Interviewer: The site on HRI1, a protein from Sordariomycetes fungi, offers an exposed strand edge, many small polar side chains and little hydrophobic surface. How does a binder hold a surface that water already suits so well?

The target sequence is: MSTIKTSVVLEAGPNTDIWKKPPTTNIWTAPISHTSSGLLKNFKSARVTFWADWTERYDQGGLLLVPKRRSSAHVSPPEKWIKTGVEYYLNRPQLSTVSTDRFADWSVAPLTLTENEPEPAKVGGVTIEIAREGDEHGKSFWVYRLVLDANGGVAERIPLREICWVLADEDEAGGEEWLLDVSPLVARPEKNATGSLKVDFKTFEVQWQS

The starting minibinder, 64 residues long, is: SETEKIILVTQFKDKNGKTKYKFEIIVETTDGGKKSTKRKIVAIVSDEEEAQALFQELQRLIQQ

Predicted starting complex, target first:
Amino acid sequence: MSTIKTSVVLEAGPNTDIWKKPPTTNIWTAPISHTSSGLLKNFKSARVTFWADWTERYDQGGLLLVPKRRSSAHVSPPEKWIKTGVEYYLNRPQLSTVSTDRFADWSVAPLTLTENEPEPAKVGGVTIEIAREGDEHGKSFWVYRLVLDANGGVAERIPLREICWVLADEDEAGGEEWLLDVSPLVARPEKNATGSLKVDFKTFEVQWQS
Amino acid sequence: SETEKIILVTQFKDKNGKTKYKFEIIVETTDGGKKSTKRKIVAIVSDEEEAQALFQELQRLIQQ
Repeated sequence: MSTIKTSVVLEAGPNTDIWKKPPTTNIWTAPISHTSSGLLKNFKSARVTFWADWTERYDQGGLLLVPKRRSSAHVSPPEKWIKTGVEYYLNRPQLSTVSTDRFADWSVAPLTLTENEPEPAKVGGVTIEIAREGDEHGKSFWVYRLVLDANGGVAERIPLREICWVLADEDEAGGEEWLLDVSPLVARPEKNATGSLKVDFKTFEVQWQS
Repeated sequence: SETEKIILVTQFKDKNGKTKYKFEIIVETTDGGKKSTKRKIVAIVSDEEEAQALFQELQRLIQQ
């Protein structure tokens, strides 16, 4: 088993996004760095703990996962991708997952359930995990929000979304055809913003099974 | 026994405020419930492009 752990501040300038919407929108302008790559079959999990000063509509921070065929790995924009984390929407940071098999399929949920809760996206950070899961019905990726205790242990693991399509063909060519790229996500879609979004990734972690 | 190989990359500012990247390799071994850890700094670089290249190379090496 091998693990990548990175602590880094990443920036995204105005007019940057990842989005695919009918009829013709296919945006791939977010800066991408610190990519951890391997065979899809060997992916175990990825986790980020991060915070930012969320101020512009659609400001984003989290994880970006890009499954791709080895035979077509140079196609850009990628055909399929997942982004998950926090997105500033309706004047608040929200839990956000976009699953793109052909076009974007977006879900949002409140980051806090009451107005009296501290804003985790600004204080203490938000922790998002995406992990390979399996049961008697099959295999998938699950996205979780993790609530960490004072020692950095996992106090609560809140399921957010299951994504099944990503593993549908992973066994093609004995598991050698499909690759996965995992990167920290940063983006600032607002084109009229006067500055960059800075996302402090206290932790960006990817676990691979060898 | 179980072995985990970790690449740890830490962005920090030196005493002059310059951004740098510290690369460490950590090998954790669990044998019979006992953990042992070996940790070594393998590079400190200041150029982000160099840091990205080193990250990719180390990842390839530990995934073999």

Designer: The binder's first strand pairs backbone to backbone with the target's strand from M1 to S7. Its helix covers the target's I4 and reaches the stretch from H34 to S37. Nothing here is measured in a lab: the structures are predictions, and each effect is judged from the computed interface.

Interviewer: The first trial is V9D. In the binder's strand, V9 makes backbone hydrogen bonds with the target's K5 and S7 and rests against T6. What happens?

Designer: Predicted binding is greatly reduced, and no reliable complex emerges. Aspartate favors strands much less than valine does, so it probably undermines the pairing.

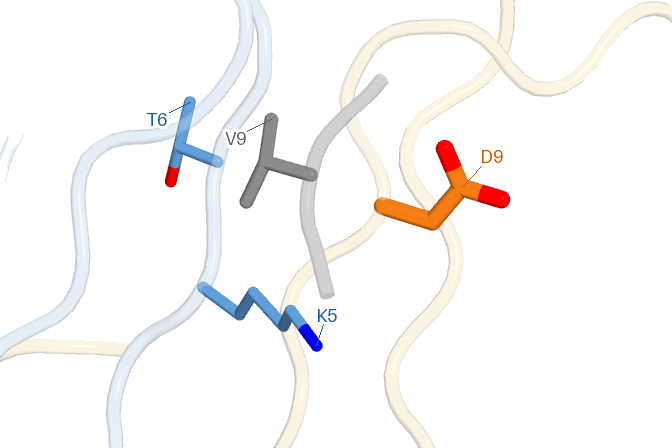
V9D beside the target's K5 and T6, with the old side chain gray, the new one orange and target residues blue. Only one of the repeated predictions is pictured each time, with dashes for its possible hydrogen bonds; the discussion ignores those that don't recur across predictions.

Interviewer: What about E4P? The binder's E4 lies against the target's M1 and hydrogen-bonds to its T3.

Designer: It ranks far lower, with the binder's placement uncertain. Proline lacks a backbone NH and restricts the chain's angles, which likely distorts the strand.

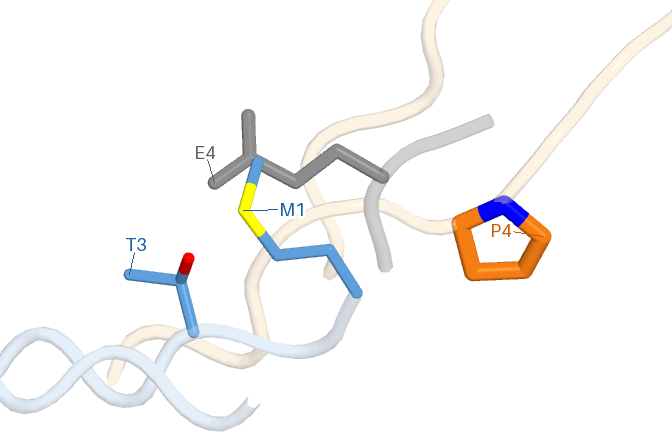
E4P laid onto the earlier pose, with the target's M1 and T3.

Interviewer: In the binder's helix, Q59 touches the target's I4 and hydrogen-bonds to S36 and the backbone of S37. How does Q59F fare?

Designer: The modelled interaction gets weaker. Phenylalanine contacts the target's I4 and W208, but those hydrogen bonds disappear, and the binder's E4 and K5 release the target's M1. The added nonpolar surface apparently cannot repay those losses.

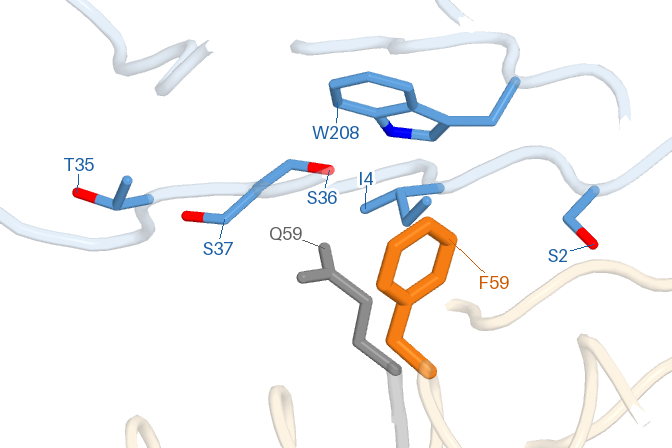
Q59F among the target's I4, T35, S36, S37 and W208.

Interviewer: And L8R, where the binder's strand leucine leans on the target's K5?

Designer: Predicted binding is improved, so this becomes the working design. The arginine sits near the target's K5, positive beside positive, and the contacts do not explain the gain.

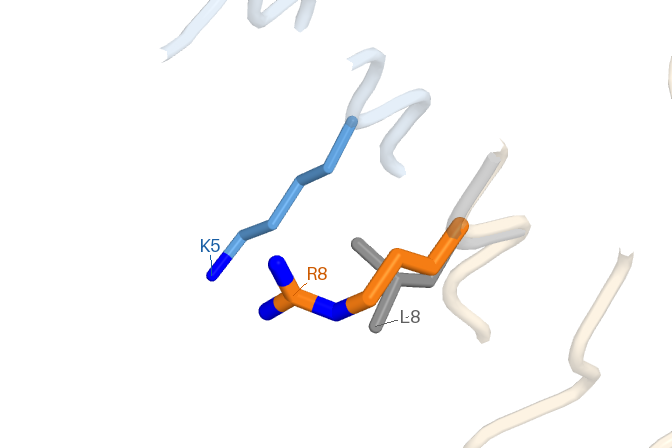
L8R next to the target's K5.

Interviewer: F55N/Q59K changes the helix. The binder's F55 covers the target's I4, H34, T35 and S36, while its Q59 bonds to S36 and S37. What follows?

Designer: Predicted affinity is far lower, and the binder finds no dependable position. Losing both aromatic packing and the glutamine's bonds is a plausible cause, though this trial cannot apportion the blame.

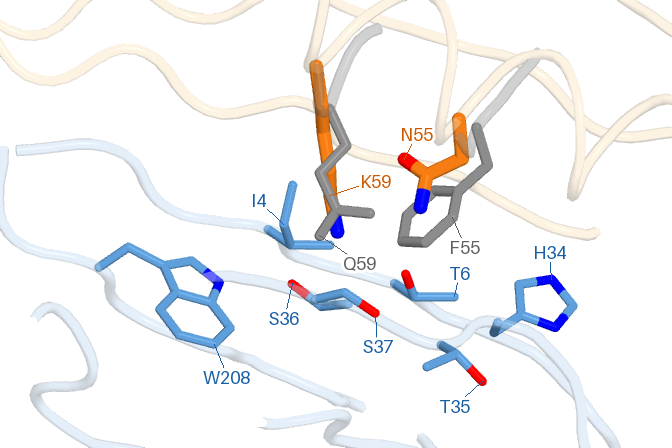
F55N/Q59K laid onto the earlier pose, near the target's I4 and H34 through S37.

Interviewer: How about I6K/F55Y? The binder's I6 lies across the target's T3 and K5, and F55 has the same contacts as before.

Designer: The pair ranks far lower, again without a trustworthy arrangement. Lysine may be repelled by the target's K5, or the tyrosine hydroxyl may fit poorly, but neither substitution is isolated.

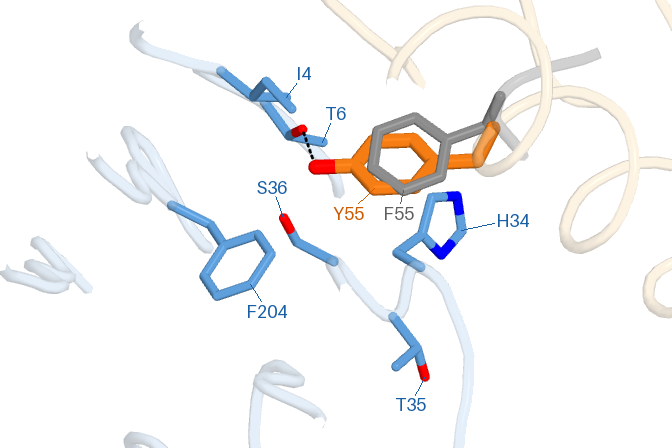
F55Y with the target's I4, T6, H34, T35, S36 and F204.

Interviewer: The binder's A51, in the helix, has no steady contact with the target. What does A51E do?

Designer: The modelled interaction gets stronger, and A51E joins L8R in the working design. The glutamate lies against H34 in a target loop and hydrogen-bonds to it, although the binder's Q52 loses touch with the target's S33. The likely benefit is a longer side chain carrying an acceptor to a histidine that alanine cannot engage.

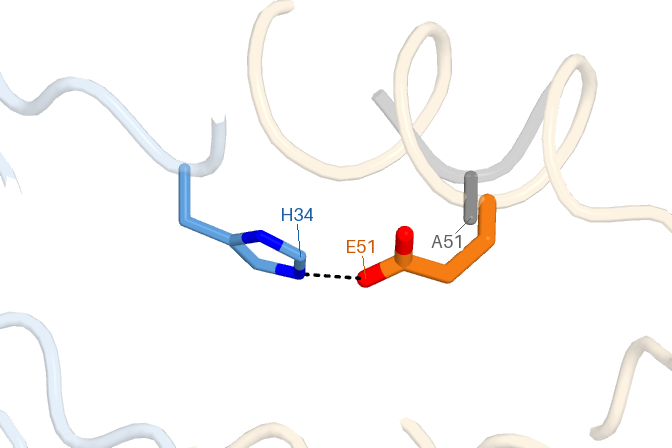
A51E beside the target's H34.

Interviewer: Take I7L/Q59E. The binder's I7 pairs with the backbone of the target's T3 and K5 and touches I4. Its Q59 also touches I4, and now bonds to S36 and the backbone of T35 and S37.

Designer: Predicted binding is reduced. The binder slides along the strand, so L7 pairs with the target's K5 and S7, and the binder's E4 leaves the target's M1 and T3 for a salt bridge with that K5. E59 keeps only S36. Unlike glutamine, glutamate cannot donate side-chain hydrogen bonds to backbone carbonyls, but either substitution could be responsible.

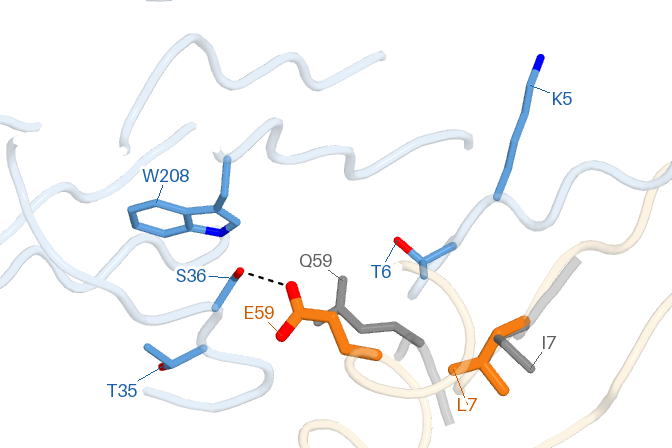
I7L/Q59E with the old binder laid onto the new pose, near the target's K5, T6, T35, S36 and W208.

Interviewer: And Q59E/I62K? That replaces the same glutamine along with a helix isoleucine that touches the target's S2.

Designer: Predicted binding is essentially unchanged, and the working design stays. The binder shifts: E59 bonds to the target's T6, while K62 touches I4, bonds to T6 and forms a salt bridge with E205. The new contacts may offset the lost ones, so a shift need not be costly.

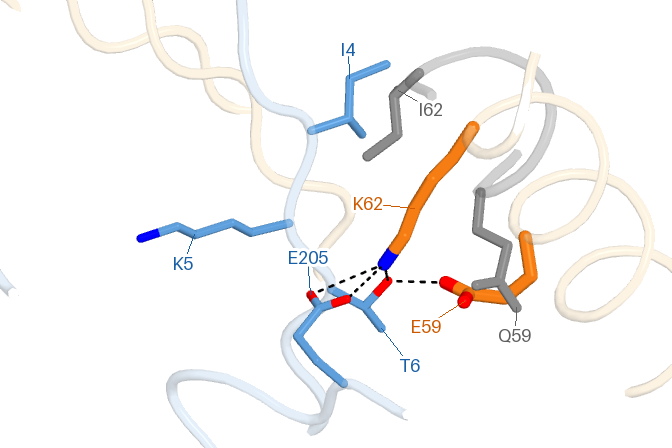
Q59E/I62K with the old binder laid onto the new pose, near the target's I4, K5, T6 and E205.

Interviewer: What does I7L do alone, at the position that pairs with the target's T3 and K5 and touches I4?

Designer: Predicted affinity is lower. The pairing slips to the target's K5 and S7, and L7 does not reach I4. Isoleucine's branch next to the backbone may help keep the strands aligned, at least in this sequence.

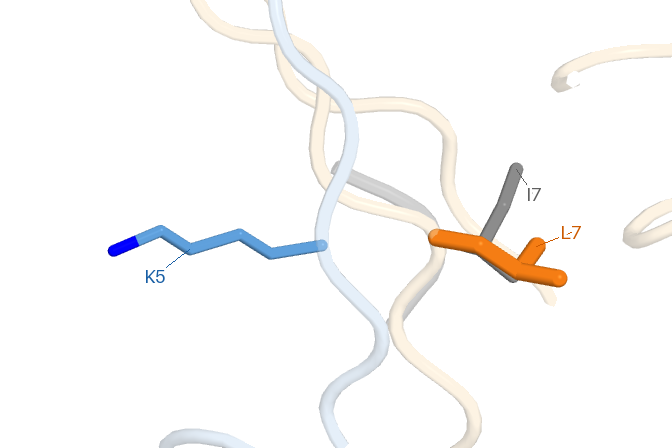
I7L with the old binder laid onto the new pose, beside the target's K5.

Interviewer: The binder's R8 lies against the target's similarly charged K5. How does R8Y compare?

Designer: It ranks lower. Tyrosine still contacts that lysine and removes the pairing of like charges, so the contacts give no clear reason.

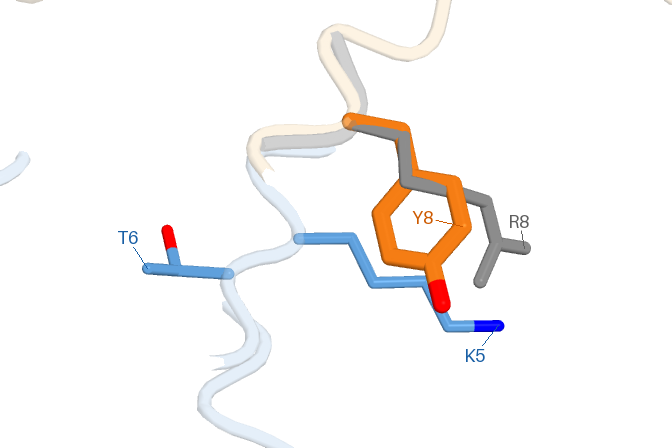
R8Y with the target's K5 and T6.

Interviewer: Near the end of the helix, the binder's Q63 bonds to the backbone of the target's S37 and touches W208. What about Q63K?

Designer: The modelled interaction gets much weaker. K63 touches the target's I4 instead, and the strand pairing slides. This suggests that the glutamine helps anchor the helix in a way lysine cannot.

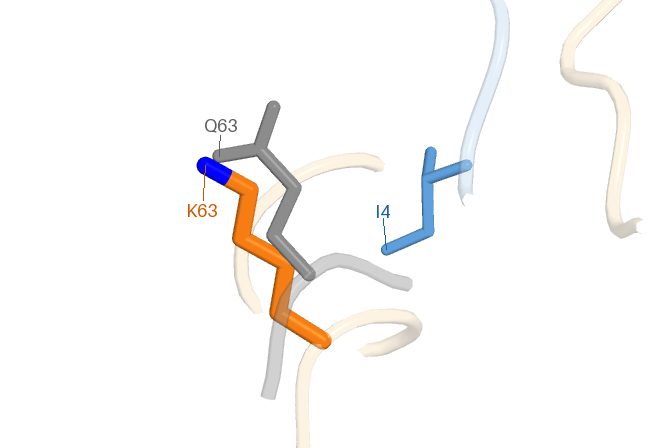
Q63K with the old binder laid onto the new pose, beside the target's I4.

Interviewer: Consider K5R/I7L. The binder's K5 pairs with the backbone of the target's M1 and T3, and its I7 with the target's T3 and K5.

Designer: Predicted binding is sharply reduced. L7 again pairs farther along, and R5 only grazes the target's K5. Losing the backbone pairing at binder position 5 may be why this costs more than I7L alone.

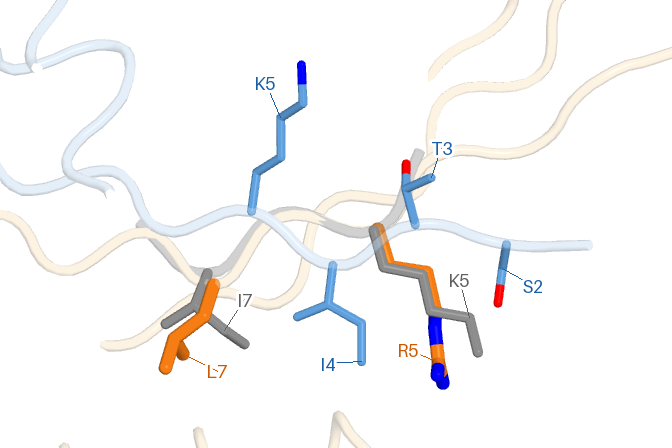
K5R/I7L with the old binder laid onto the new pose, along the target's S2 through K5.

Interviewer: And F55N by itself? In the working design, that ring covers the target's I4, H34 and T35.

Designer: Predicted affinity is much lower. Asparagine makes only glancing contact with the target's T6 and H34, and the binder's Q52 loses a hydrogen bond to H34. A small polar side chain probably cannot fill the space the ring occupies.

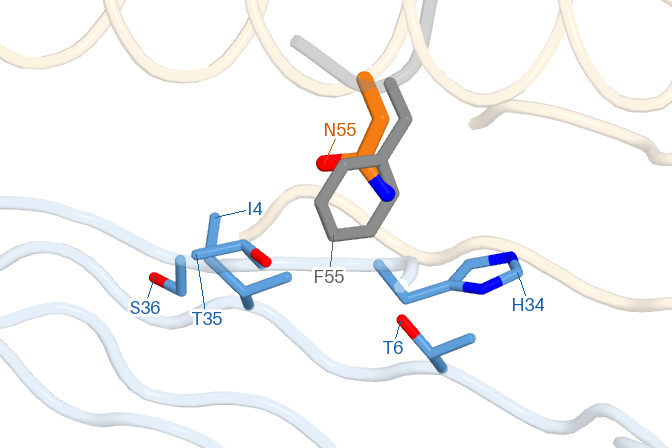
F55N among the target's I4, T6, H34, T35 and S36.

Interviewer: What about I7L/R8Y? The binder's I7 pairs with the target's T3 and K5 and touches I4, while its R8 lies against that K5.

Designer: Predicted binding is improved, and both enter the working design, although each ranks lower alone. L7 keeps the original pairing and the contact with I4, and Y8 rests on the target's K5. The binder's Y21 and I62 gain contacts with the target's V8 and I4, respectively, while its I6 and V9 lose their packing against the target's K5 and T6. The neighboring substitutions may let the strand settle differently without slipping, though the contacts do not show why both are needed.

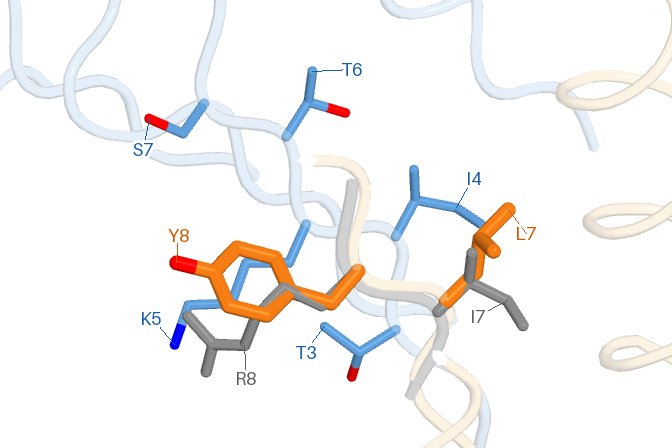
I7L/R8Y along the target's T3 through S7.

Interviewer: Which design comes out best overall?

Designer: The one carrying I7L/L8Y/A51E relative to the start. It ranks far higher than the starting design, and its interface is confidently predicted.

Its sequence is: SETEKILYVTQFKDKNGKTKYKFEIIVETTDGGKKSTKRKIVAIVSDEEEEQALFQELQRLIQQ

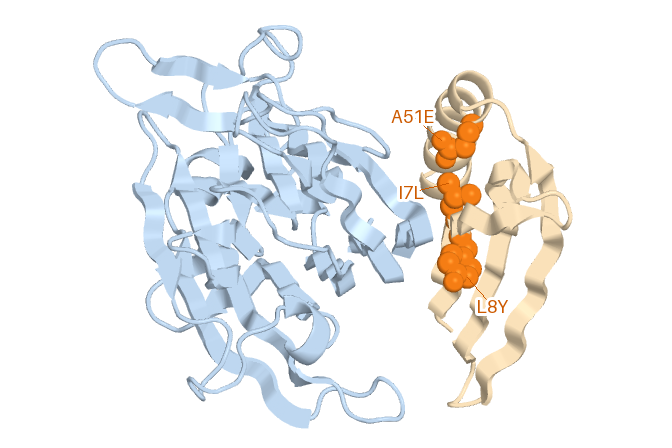
The whole final complex, with the target pale blue, the binder pale orange and side chains that differ from the start as orange spheres.

Interviewer: So what does this target want from a binder?

Designer: The predictions favor a regular strand whose positions 3, 5, 7, 9 and 11 pair with the target's backbone from M1 to S7. They disfavor proline at binder position 4 and aspartate at 9. Position 7 suits an aliphatic side chain against the target's I4, chosen together with position 8: isoleucine with arginine or, better, leucine with tyrosine.

On the binder's helix, they favor phenylalanine at 55 over the target's I4 and H34, glutamate at 51 reaching H34, and glutamines at 59 and 63 bonding to the target's T35 to S37 stretch. They argue against asparagine at 55, phenylalanine at 59 and lysine at 63, each of which gives up packing or hydrogen bonds that appear to seat the helix.